# Tuning an antibody Fv against a PqqD family protein

The antibody covers a largely helical surface of its target, a PqqD family protein from Adlercreutzia, along with neighbouring loops and a little strand. Hydrophobic and aromatic side chains lie here alongside charged groups and exposed backbone. All structures and outcomes below come from a structure prediction model rather than measurement, so real binding may differ.

Target sequence: MKTRSLAPGAYLARSGQGVSLYDADGKCFAMNKMGGSILALALTGLSAEGIADALRHYFNGTPTQSRDEVAAWLDEMEASGFLNS

Starting Fv: VH: QVQLVESGGGVVRPGRSLRLSCAASGFTFSSSNMNWVRQAPGKGLEWVAYISSDGSEKYYRDSVKGRFTISRDDSKNTLYLQMNSLRTEDTAVYYCARDPDLYPVKNGDPVVDAVWGLGTTVTVSS VL: DIVMTQSPLSLSVTPGEPASISCRSSQSPVSSDDWRVTDWYLQKPGHSPQLLIYLTYFEASGVPDRFSGSGSGTEYTLKISRVEAEDVGVYYCMQKSKNHATFGQGTKLEIK

A model of the two together, with the target as the first chain:
């Protein structure tokens, strides 16, 4: 199963009640607590399926992120240069 | 306001049974994963049991498996813990706890919130 | 079952000074689908526990920004940048997986 790590020189920083992800060039992507939670789980070595399962078991709520939604979001971060697989 | 209220604690002899209840209000109970957590006098926190929002998954700490049963009645907004074959080491304050919610908020950041009750005391002694 | 070991078990801190509490889990995740999450709770004297930090890093609602969390693998840390009188209580790490949850032993924080 596909897993991800931070791209070289990328780092995560808290930003108020949210999170910001920076690449080596200083490009910034701000995200809310949902995006931050997905990222935190991804950086523990989980696949999109593992992240979706964790969200269902850890967080309550009627709308939950599907495996495909998580995978698509992580693919966007990889394509944007913030994550490597 | 979001609230969890435990009841059903008491003093019992070893080998007896108790049923704890937890009444929920101020949130959608049927969408919430729920836990029981206990704390022996002067000791730390100890997770006891979990039930998923739809009731399909139940998990227990090893020391209570086969003796305790977690359940829920969504029509009454109530969580239960049936405790059979009680032992002195089960003496504790029992907390009802809702797992953290990650609420979407239109035009704002999601809210993260976990809710605990005040607890109900179970004393198992001869 | 996962065992969470906290260090130190007791802290005495001068107001305005930093504090740091560590927590070590007995197991790493065994696969990319074997999820673990680590949270931090504070139990103030005479109160129920309250969530401070969720998913290792993030303050729960209403938690001051002087609280921060970090960690990965088996090592997790809670830091308080400047301890205040209202921070007194017992701090617990908690690691949760699909079918189990484990609290650390607790760290009692007192003001000098």
């Amino acid at each position: 199963m596909k897993t991800r790590s931070l791209a070289p020189g990328a780092y995560l920083a808290r930003s108020g009640q949210g999170v910001s992800l920076y690449d080596a060039d200083g490009k910034c992507f701000a995200m809310n607590k949902m995006g931050g939670s997905i990222l935190a789980l991804a950086l523990t070595g989980l696949s999109a399926e593992g992240i979706a399962d964790a969200l269902r078991h850890y967080f309550n709520g009627t709308p939950t992120q599907s495996r495909d939604e998580v995978a698509a979001w992580l693919d966007e971060m990889e394509a944007s240069g913030f994550l490597n697989s | 306001q979001v609230q969890l209220v435990e009841s059903g604690g008491g003093v019992v002899r070893p080998g007896r049974s108790l049923r704890l209840s937890c009444a929920a209000s101020g949130f959608t109970f049927s969408s919430s994963n729920m836990n029981w957590v206990r704390q022996a006098p002067g000791k730390g926190l100890e997770w006891v049991a979990y039930i998923s929002s739809d009731g399909s998954e139940k998990y227990y700490r090893d020391s209570v498996k086969g003796r305790f049963t977690i359940s829920r009645d969504d029509s009454k907004n109530t969580l239960y813990l049936q405790m059979n074959s009680l032992r002195t080491e089960d003496t504790a304050v029992y907390y009802c706890a809702r797992d953290p919610d990650l609420y979407p908020v239109k035009n704002g950041d999601p809210v993260v919130d976990a809710v605990w009750g005040l607890g109900t005391t179970v004393t198992v002694s001869s | 079952d996962i065992v969470m070991t906290q260090s130190p078990l007791s802290l005495s801190v001068t107001p305005g000074e930093p504090a740091s509490i560590s927590c070590r889990s007995s197991q790493s995740p065994v696969s990319s689908d074997d999820w673990r999450v680590t949270d931090w709770y504070l139990q103030k004297p005479g109160h129920s526990p309250q969530l401070l930090i969720y998913l290792t890093y993030f303050e729960a609602s209403g938690v001051p920004d002087r609280f921060s969390g970090s960690g990965s693998g088996t090592e997790y840390t809670l830091k308080i940048s400047r301890v205040e009188a209202e921070d007194v209580g017992v701090y617990y790490c908690m690691q949760k997986s699909k079918n189990h949850a484990t609290f650390g032993q607790g760290t009692k924080l007192e003001i000098k």

Residues are numbered sequentially along each chain, not by an antibody numbering scheme. Binder residues carry VH or VL, and numbered residues without a prefix belong to the target.

At the start, VH meets His57, Phe59 and Asn60, where a target helix runs into a loop, and also reaches Lys33 and Met34. VL covers Tyr58 and a broad patch including Arg14, Ala40, Leu46 and Asp53. Each design adds a mutation to the parent sequence, meaning the best design so far, and is compared with it.

## 1. VH D99N

VH Asp99, in CDR-H3, hydrogen bonds through its backbone to Asn60. With asparagine in its place, predicted affinity increases, and D99N enters the parent sequence.

The new side chain hydrogen bonds to the backbone of His57 and Tyr58, while VH Asn33 gains a bond to the backbone of Phe59. The end of a helix typically exposes carbonyl oxygens. An amide can donate hydrogen bonds to these and a carboxylate cannot, which probably explains the gain.

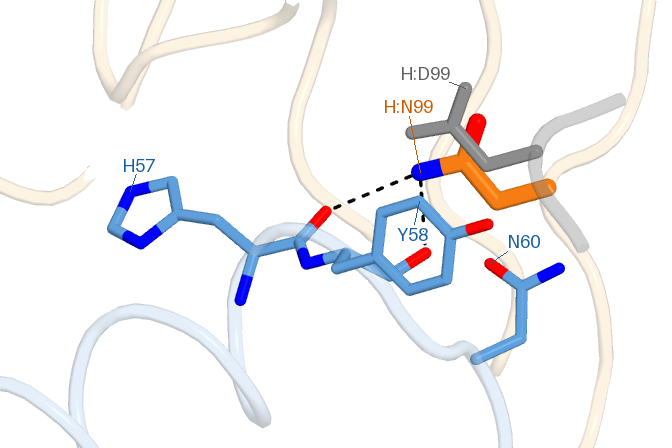
VH D99N beside target His57, Tyr58 and Asn60, with the old side chain in gray, the new one in orange and target residues in blue. Here and below, any dashes link polar atoms that lie close in one sampled model; the text counts only contacts that most of the models share.

## 2. VH S31T

In CDR-H1, VH Ser31 shares a backbone hydrogen bond with Gly61. Threonine leaves predicted binding essentially unchanged, so serine stays.

The threonine only brushes Asn60 and Gly61, without the backbone bond. That bond apparently contributes little.

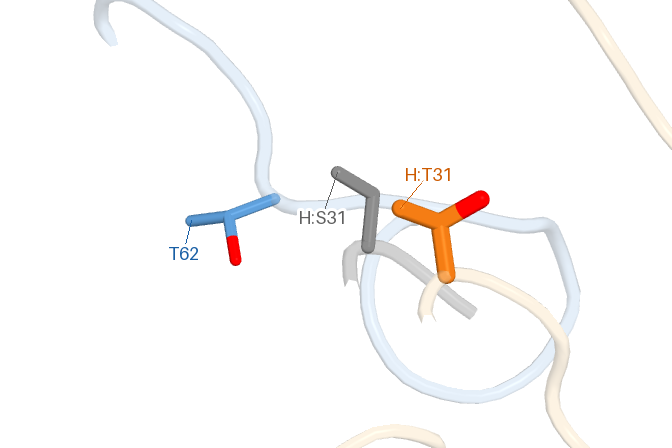
VH S31T near target Thr62.

## 3. VH D109L

VH Asp109 of CDR-H3 makes glancing contact with Gln17, Asn32 and Lys33. Computed binding holds about level with leucine, and the mutation is not kept.

Leucine finds no lasting partner. Elsewhere, VH gains contacts with Lys33 and His57 and loses others with Asn60 and Gly61. This position likely offers no surface against which to bury a hydrophobic group.

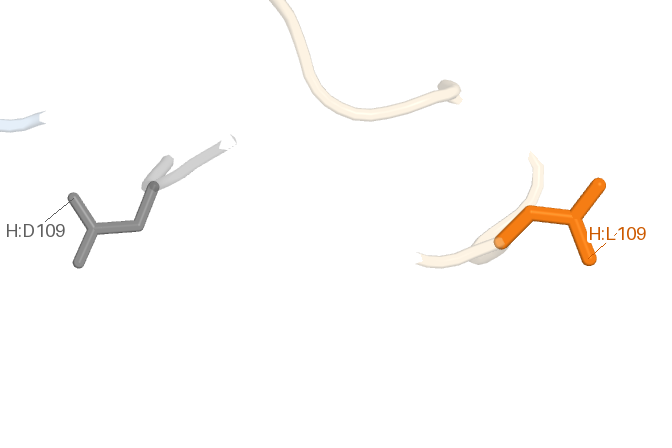
VH D109L, with the old binder laid onto the new pose and no target residue close enough to draw.

## 4. VH Y50D

The ring of VH Tyr50, in CDR-H2, rests against His57. The aspartate design performs much like the parent sequence in silico, and tyrosine remains.

The shorter side chain has no stable contact with the target, and VL Lys96 also leaves Tyr58. Neither contact seems essential: an aromatic residue can sit in an interface without carrying it.

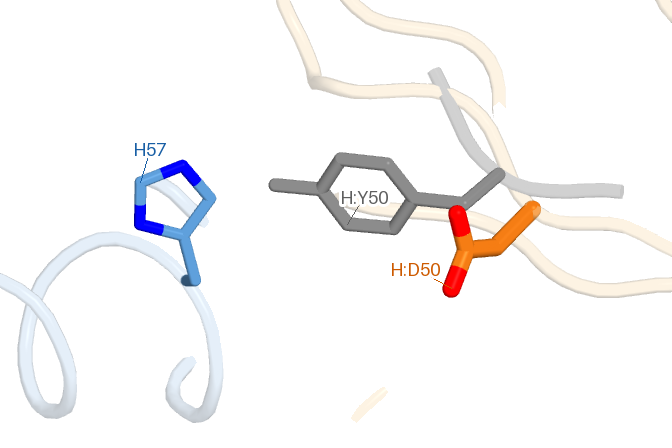
VH Y50D beside target His57.

## 5. VL W35P

VL Trp35, in CDR-L1, lies across Leu46, Asp53, Ala54 and His57, and hydrogen bonds to Asp53. On mutation to proline, the modelled interaction gets weaker, so tryptophan is retained.

Proline touches Leu46 and Tyr58, and new hydrogen bonds link the VL backbone to Tyr58. However, this position no longer reaches Asp53, Ala54 or His57. An indole offers both a broad face and an NH donor, and the small proline ring probably replaces neither.

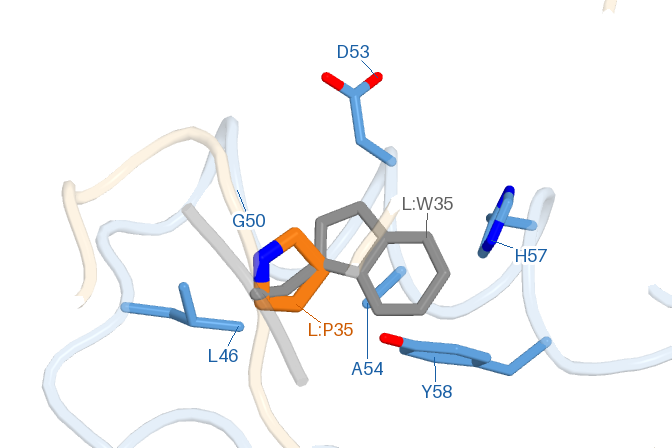
VL W35P among target Leu46, Asp53, Ala54, His57 and Tyr58.

## 6. VH S32N

VH Ser32 of CDR-H1 just grazes Asn60. Predicted affinity stays about the same with asparagine, which is not carried forward.

The new amide sits against Asn60 and hydrogen bonds to it, while VL Lys96 loses contact with Tyr58. A polar group gives up bonds to water when it pairs with a protein, which may be why the added bond brings no clear benefit.

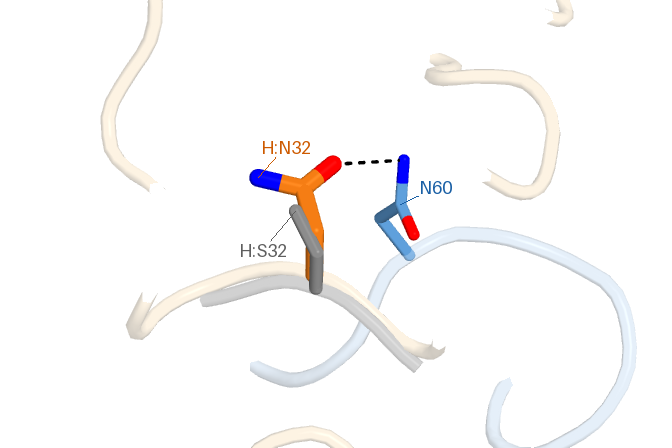
VH S32N beside target Asn60.

## 7. VH V112K

VH Val112, in CDR-H3, leans against Lys33. When it becomes lysine, computed binding goes up, and the parent sequence is now VH D99N/V112K.

The lysine itself makes no persistent target contact. Instead, VH Asp101 and VH Leu102 engage Lys33, and VH Tyr50 bonds to the backbone of His57, while some contacts with Tyr58, Asn60 and Gly61 disappear. The effect may be indirect, through the way CDR-H3 settles, but the contacts do not clearly explain it.

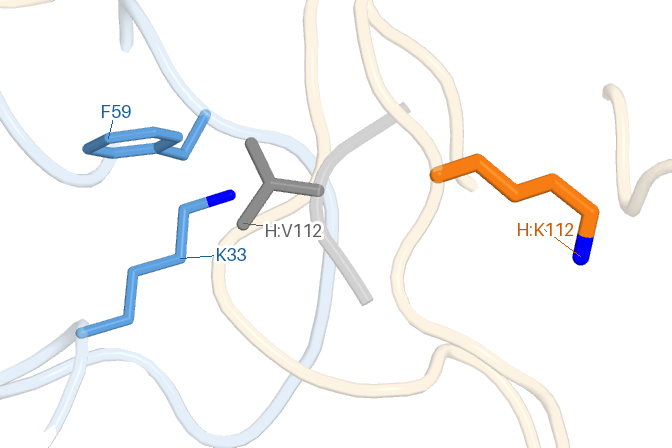
VH V112K with target Lys33 and Phe59.

## 8. VL F58N

In CDR-L2, VL Phe58 covers Val19, Gly36 and Ala40. The asparagine design underperforms in silico and is set aside.

Asparagine reaches only Gly36, and VH Asn99 loses its bond to the His57 backbone. Glycine and alanine leave a shallow, nonpolar surface on a helix. A flat phenyl ring likely covers this much better than a short polar amide.

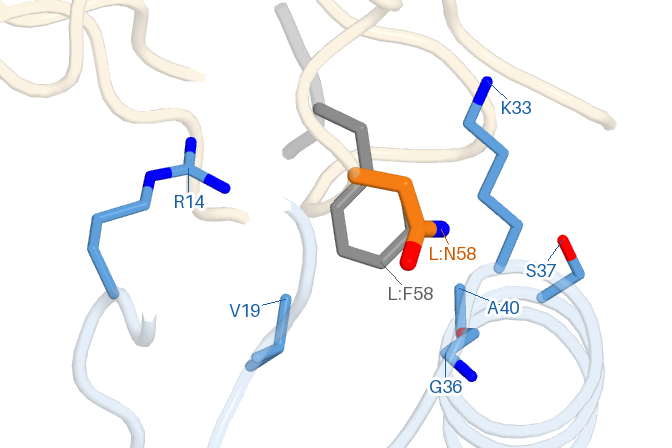
VL F58N facing target Val19, Gly36, Ser37 and Ala40.

## 9. VH L102T

VH Leu102, in CDR-H3, nestles among Lys33, Met34 and Phe59, and its backbone pairs with that of Asn60. Predicted binding is reduced with threonine, so the mutation is dropped.

Threonine still meets Met34 and Phe59 but loses Lys33 and the backbone bond. Being shorter and more polar, it probably fills this largely hydrophobic site less well.

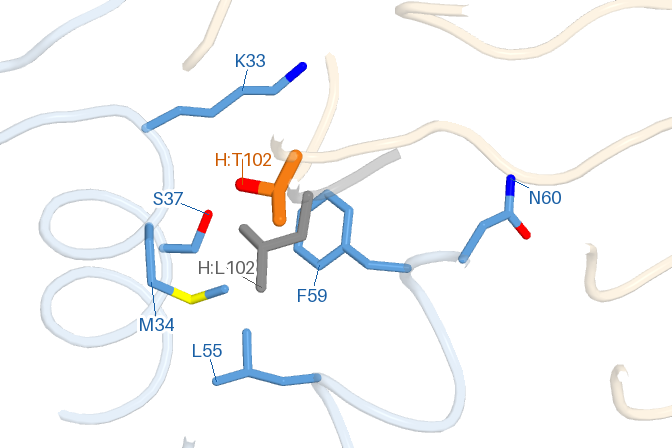
VH L102T among target Lys33, Met34, Phe59 and Asn60.

## 10. VH V111I

VH Val111 of CDR-H3 has only marginal contact with Lys33. Isoleucine makes no appreciable difference to the modelled interaction, and valine stays.

The contact with Lys33 remains just as faint, so the extra carbon seems to find nothing to cover.

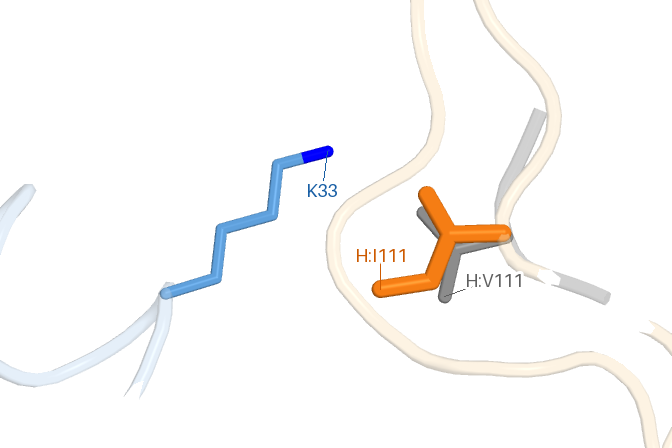
VH V111I near target Lys33.

## 11. VH S31L

In the current parent sequence, VH Ser31 only skims Asn60 and Gly61. With leucine there, computed binding is about the same, and serine is kept.

The backbone bond to Gly61 returns, amid small gains and losses elsewhere. Threonine loses this bond and leucine restores it, both without clear effect, which suggests a tolerant position.

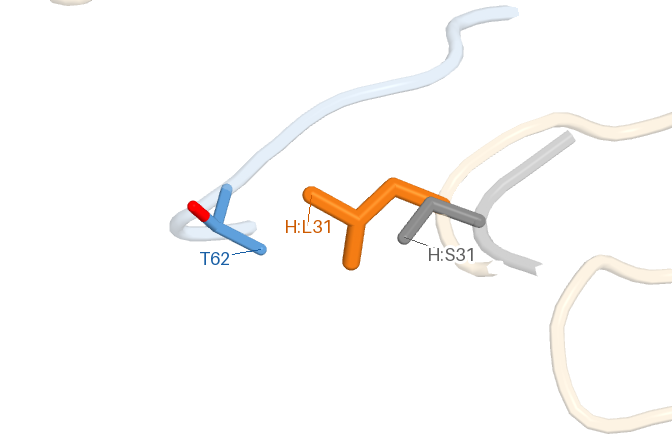
VH S31L near target Thr62.

## 12. VH Y103I

VH Tyr103, in CDR-H3, spans Met34, Thr62 and Pro63. Predicted affinity decreases when isoleucine replaces it, and the parent sequence stands.

Isoleucine keeps only a faint contact with Met34. The likely cost is the lost coverage, particularly of Thr62 and Pro63, which the shorter side chain does not reach.

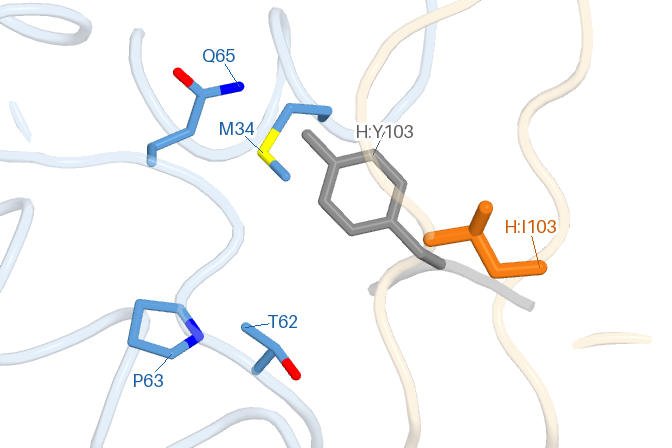
VH Y103I with target Met34, Thr62, Pro63 and Gln65.

## 13. VH S32A

VH Ser32 still sits at the fringe of Asn60. Trimming it to alanine leaves predicted binding effectively unchanged, and the mutation is not adopted.

Alanine touches Asn60 just as lightly. Since serine, asparagine and alanine fare alike, this side chain appears to matter little.

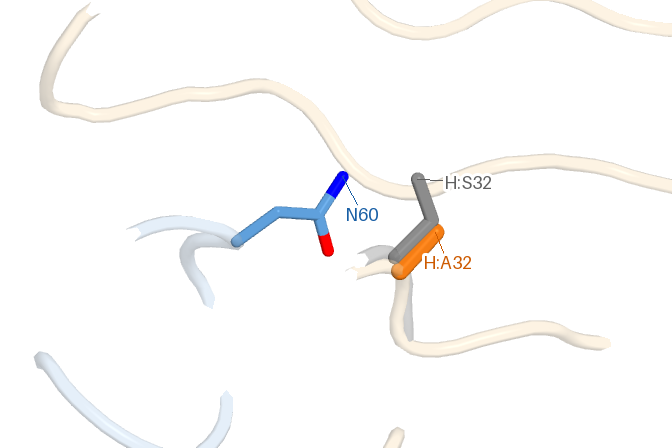
VH S32A beside target Asn60.

## 14. VH L102Y

VH Leu102 contacts Lys33, Met34 and Phe59 and holds its backbone bond with Asn60. With tyrosine, the modelled interaction gets stronger, and L102Y joins the parent sequence.

Tyrosine gives up Lys33 but keeps Met34, Phe59 and the Asn60 bond, and extends to Thr62 and Pro63. VH Tyr103 now bonds to the backbone of Met34, and the backbone of VH Pro104 bonds to Asn32. Some hydrogen bonds are lost, including that from VH Asn99 to His57. The order of threonine, leucine and tyrosine suggests that this site rewards a large side chain bridging Met34 and the target loop.

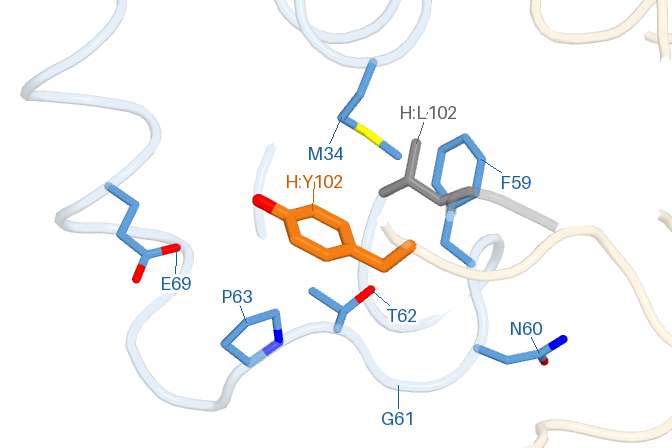
VH L102Y among target Met34, Phe59, Asn60, Thr62 and Pro63.

## 15. VL D39W

VL Asp39, in CDR-L1, sits against Tyr58 and hydrogen bonds to it. Computed binding goes down with tryptophan, so aspartate remains.

Tryptophan touches Tyr58 without the hydrogen bond. Despite some new VL contacts, VH Pro100 leaves Tyr58, and bonds from VH Tyr50 to His57 and VL Ser32 to Ser47 vanish. The bulky ring probably both deprives Tyr58 of a polar partner and disturbs the surrounding fit.

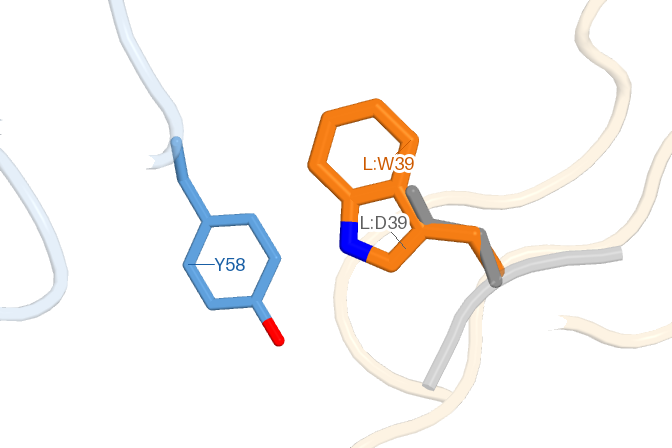
VL D39W beside target Tyr58.

## 16. VH Y103I

Now next to VH Tyr102, VH Tyr103 contacts Asn32 and Met34 and bonds to the Met34 backbone. Isoleucine in this background roughly matches the parent sequence in silico and is not kept.

Isoleucine rests against Met34, VH Tyr102 gains a hydrogen bond to Glu69, and VL Glu59 loses a salt bridge with Lys33. The contrast with design 12 is instructive. VH Tyr102 has taken over Thr62 and Pro63, which plausibly makes the neighbouring ring dispensable.

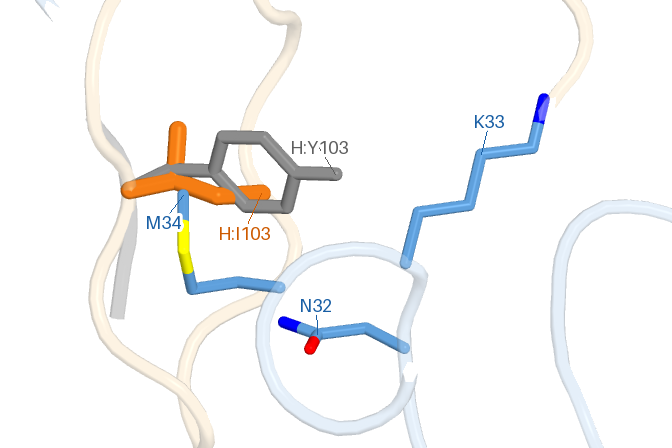
VH Y103I with target Asn32, Lys33 and Met34.

## What this target wants from a binder

The best design overall is VH D99N/L102Y/V112K with the original VL. It far outperforms the starting Fv in silico, and its interface is predicted with confidence.

Final Fv: VH: QVQLVESGGGVVRPGRSLRLSCAASGFTFSSSNMNWVRQAPGKGLEWVAYISSDGSEKYYRDSVKGRFTISRDDSKNTLYLQMNSLRTEDTAVYYCARNPDYYPVKNGDPVKDAVWGLGTTVTVSS VL: DIVMTQSPLSLSVTPGEPASISCRSSQSPVSSDDWRVTDWYLQKPGHSPQLLIYLTYFEASGVPDRFSGSGSGTEYTLKISRVEAEDVGVYYCMQKSKNHATFGQGTKLEIK

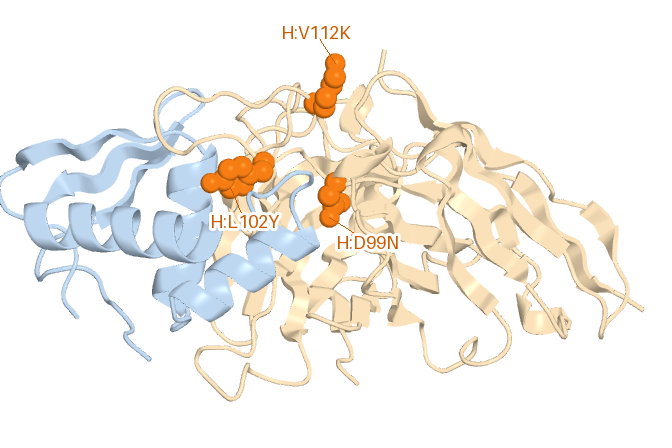
The whole final complex, with the target in pale blue, the binder in pale orange and the side chains of VH D99N/L102Y/V112K as orange spheres.

In VH, the predictions favor a CDR-H3 that pairs with the backbone of Asn60 and covers Met34, Phe59, Thr62 and Pro63. Tyrosine at VH 102 does this best among the residues tried, and when leucine is there, the ring at VH 103 matters more. A neutral amide is preferred to an acid at VH 99, beside the helix end, although its initial hydrogen bonds do not persist in the final model. Lysine is favored over valine at VH 112, perhaps indirectly.

In VL, the predictions favor tryptophan at position 35 against the helix bearing Asp53 and His57, phenylalanine at 58 over Val19, Gly36 and Ala40, and a small hydrogen bond acceptor at 39 for target Tyr58.

They argue against replacing those VL aromatics with small residues, putting a short polar side chain at VH 102, or crowding VL 39. The mutations tried at VH 31, 32, 50, 109 and 111 hardly move predicted binding, even when they add a hydrogen bond.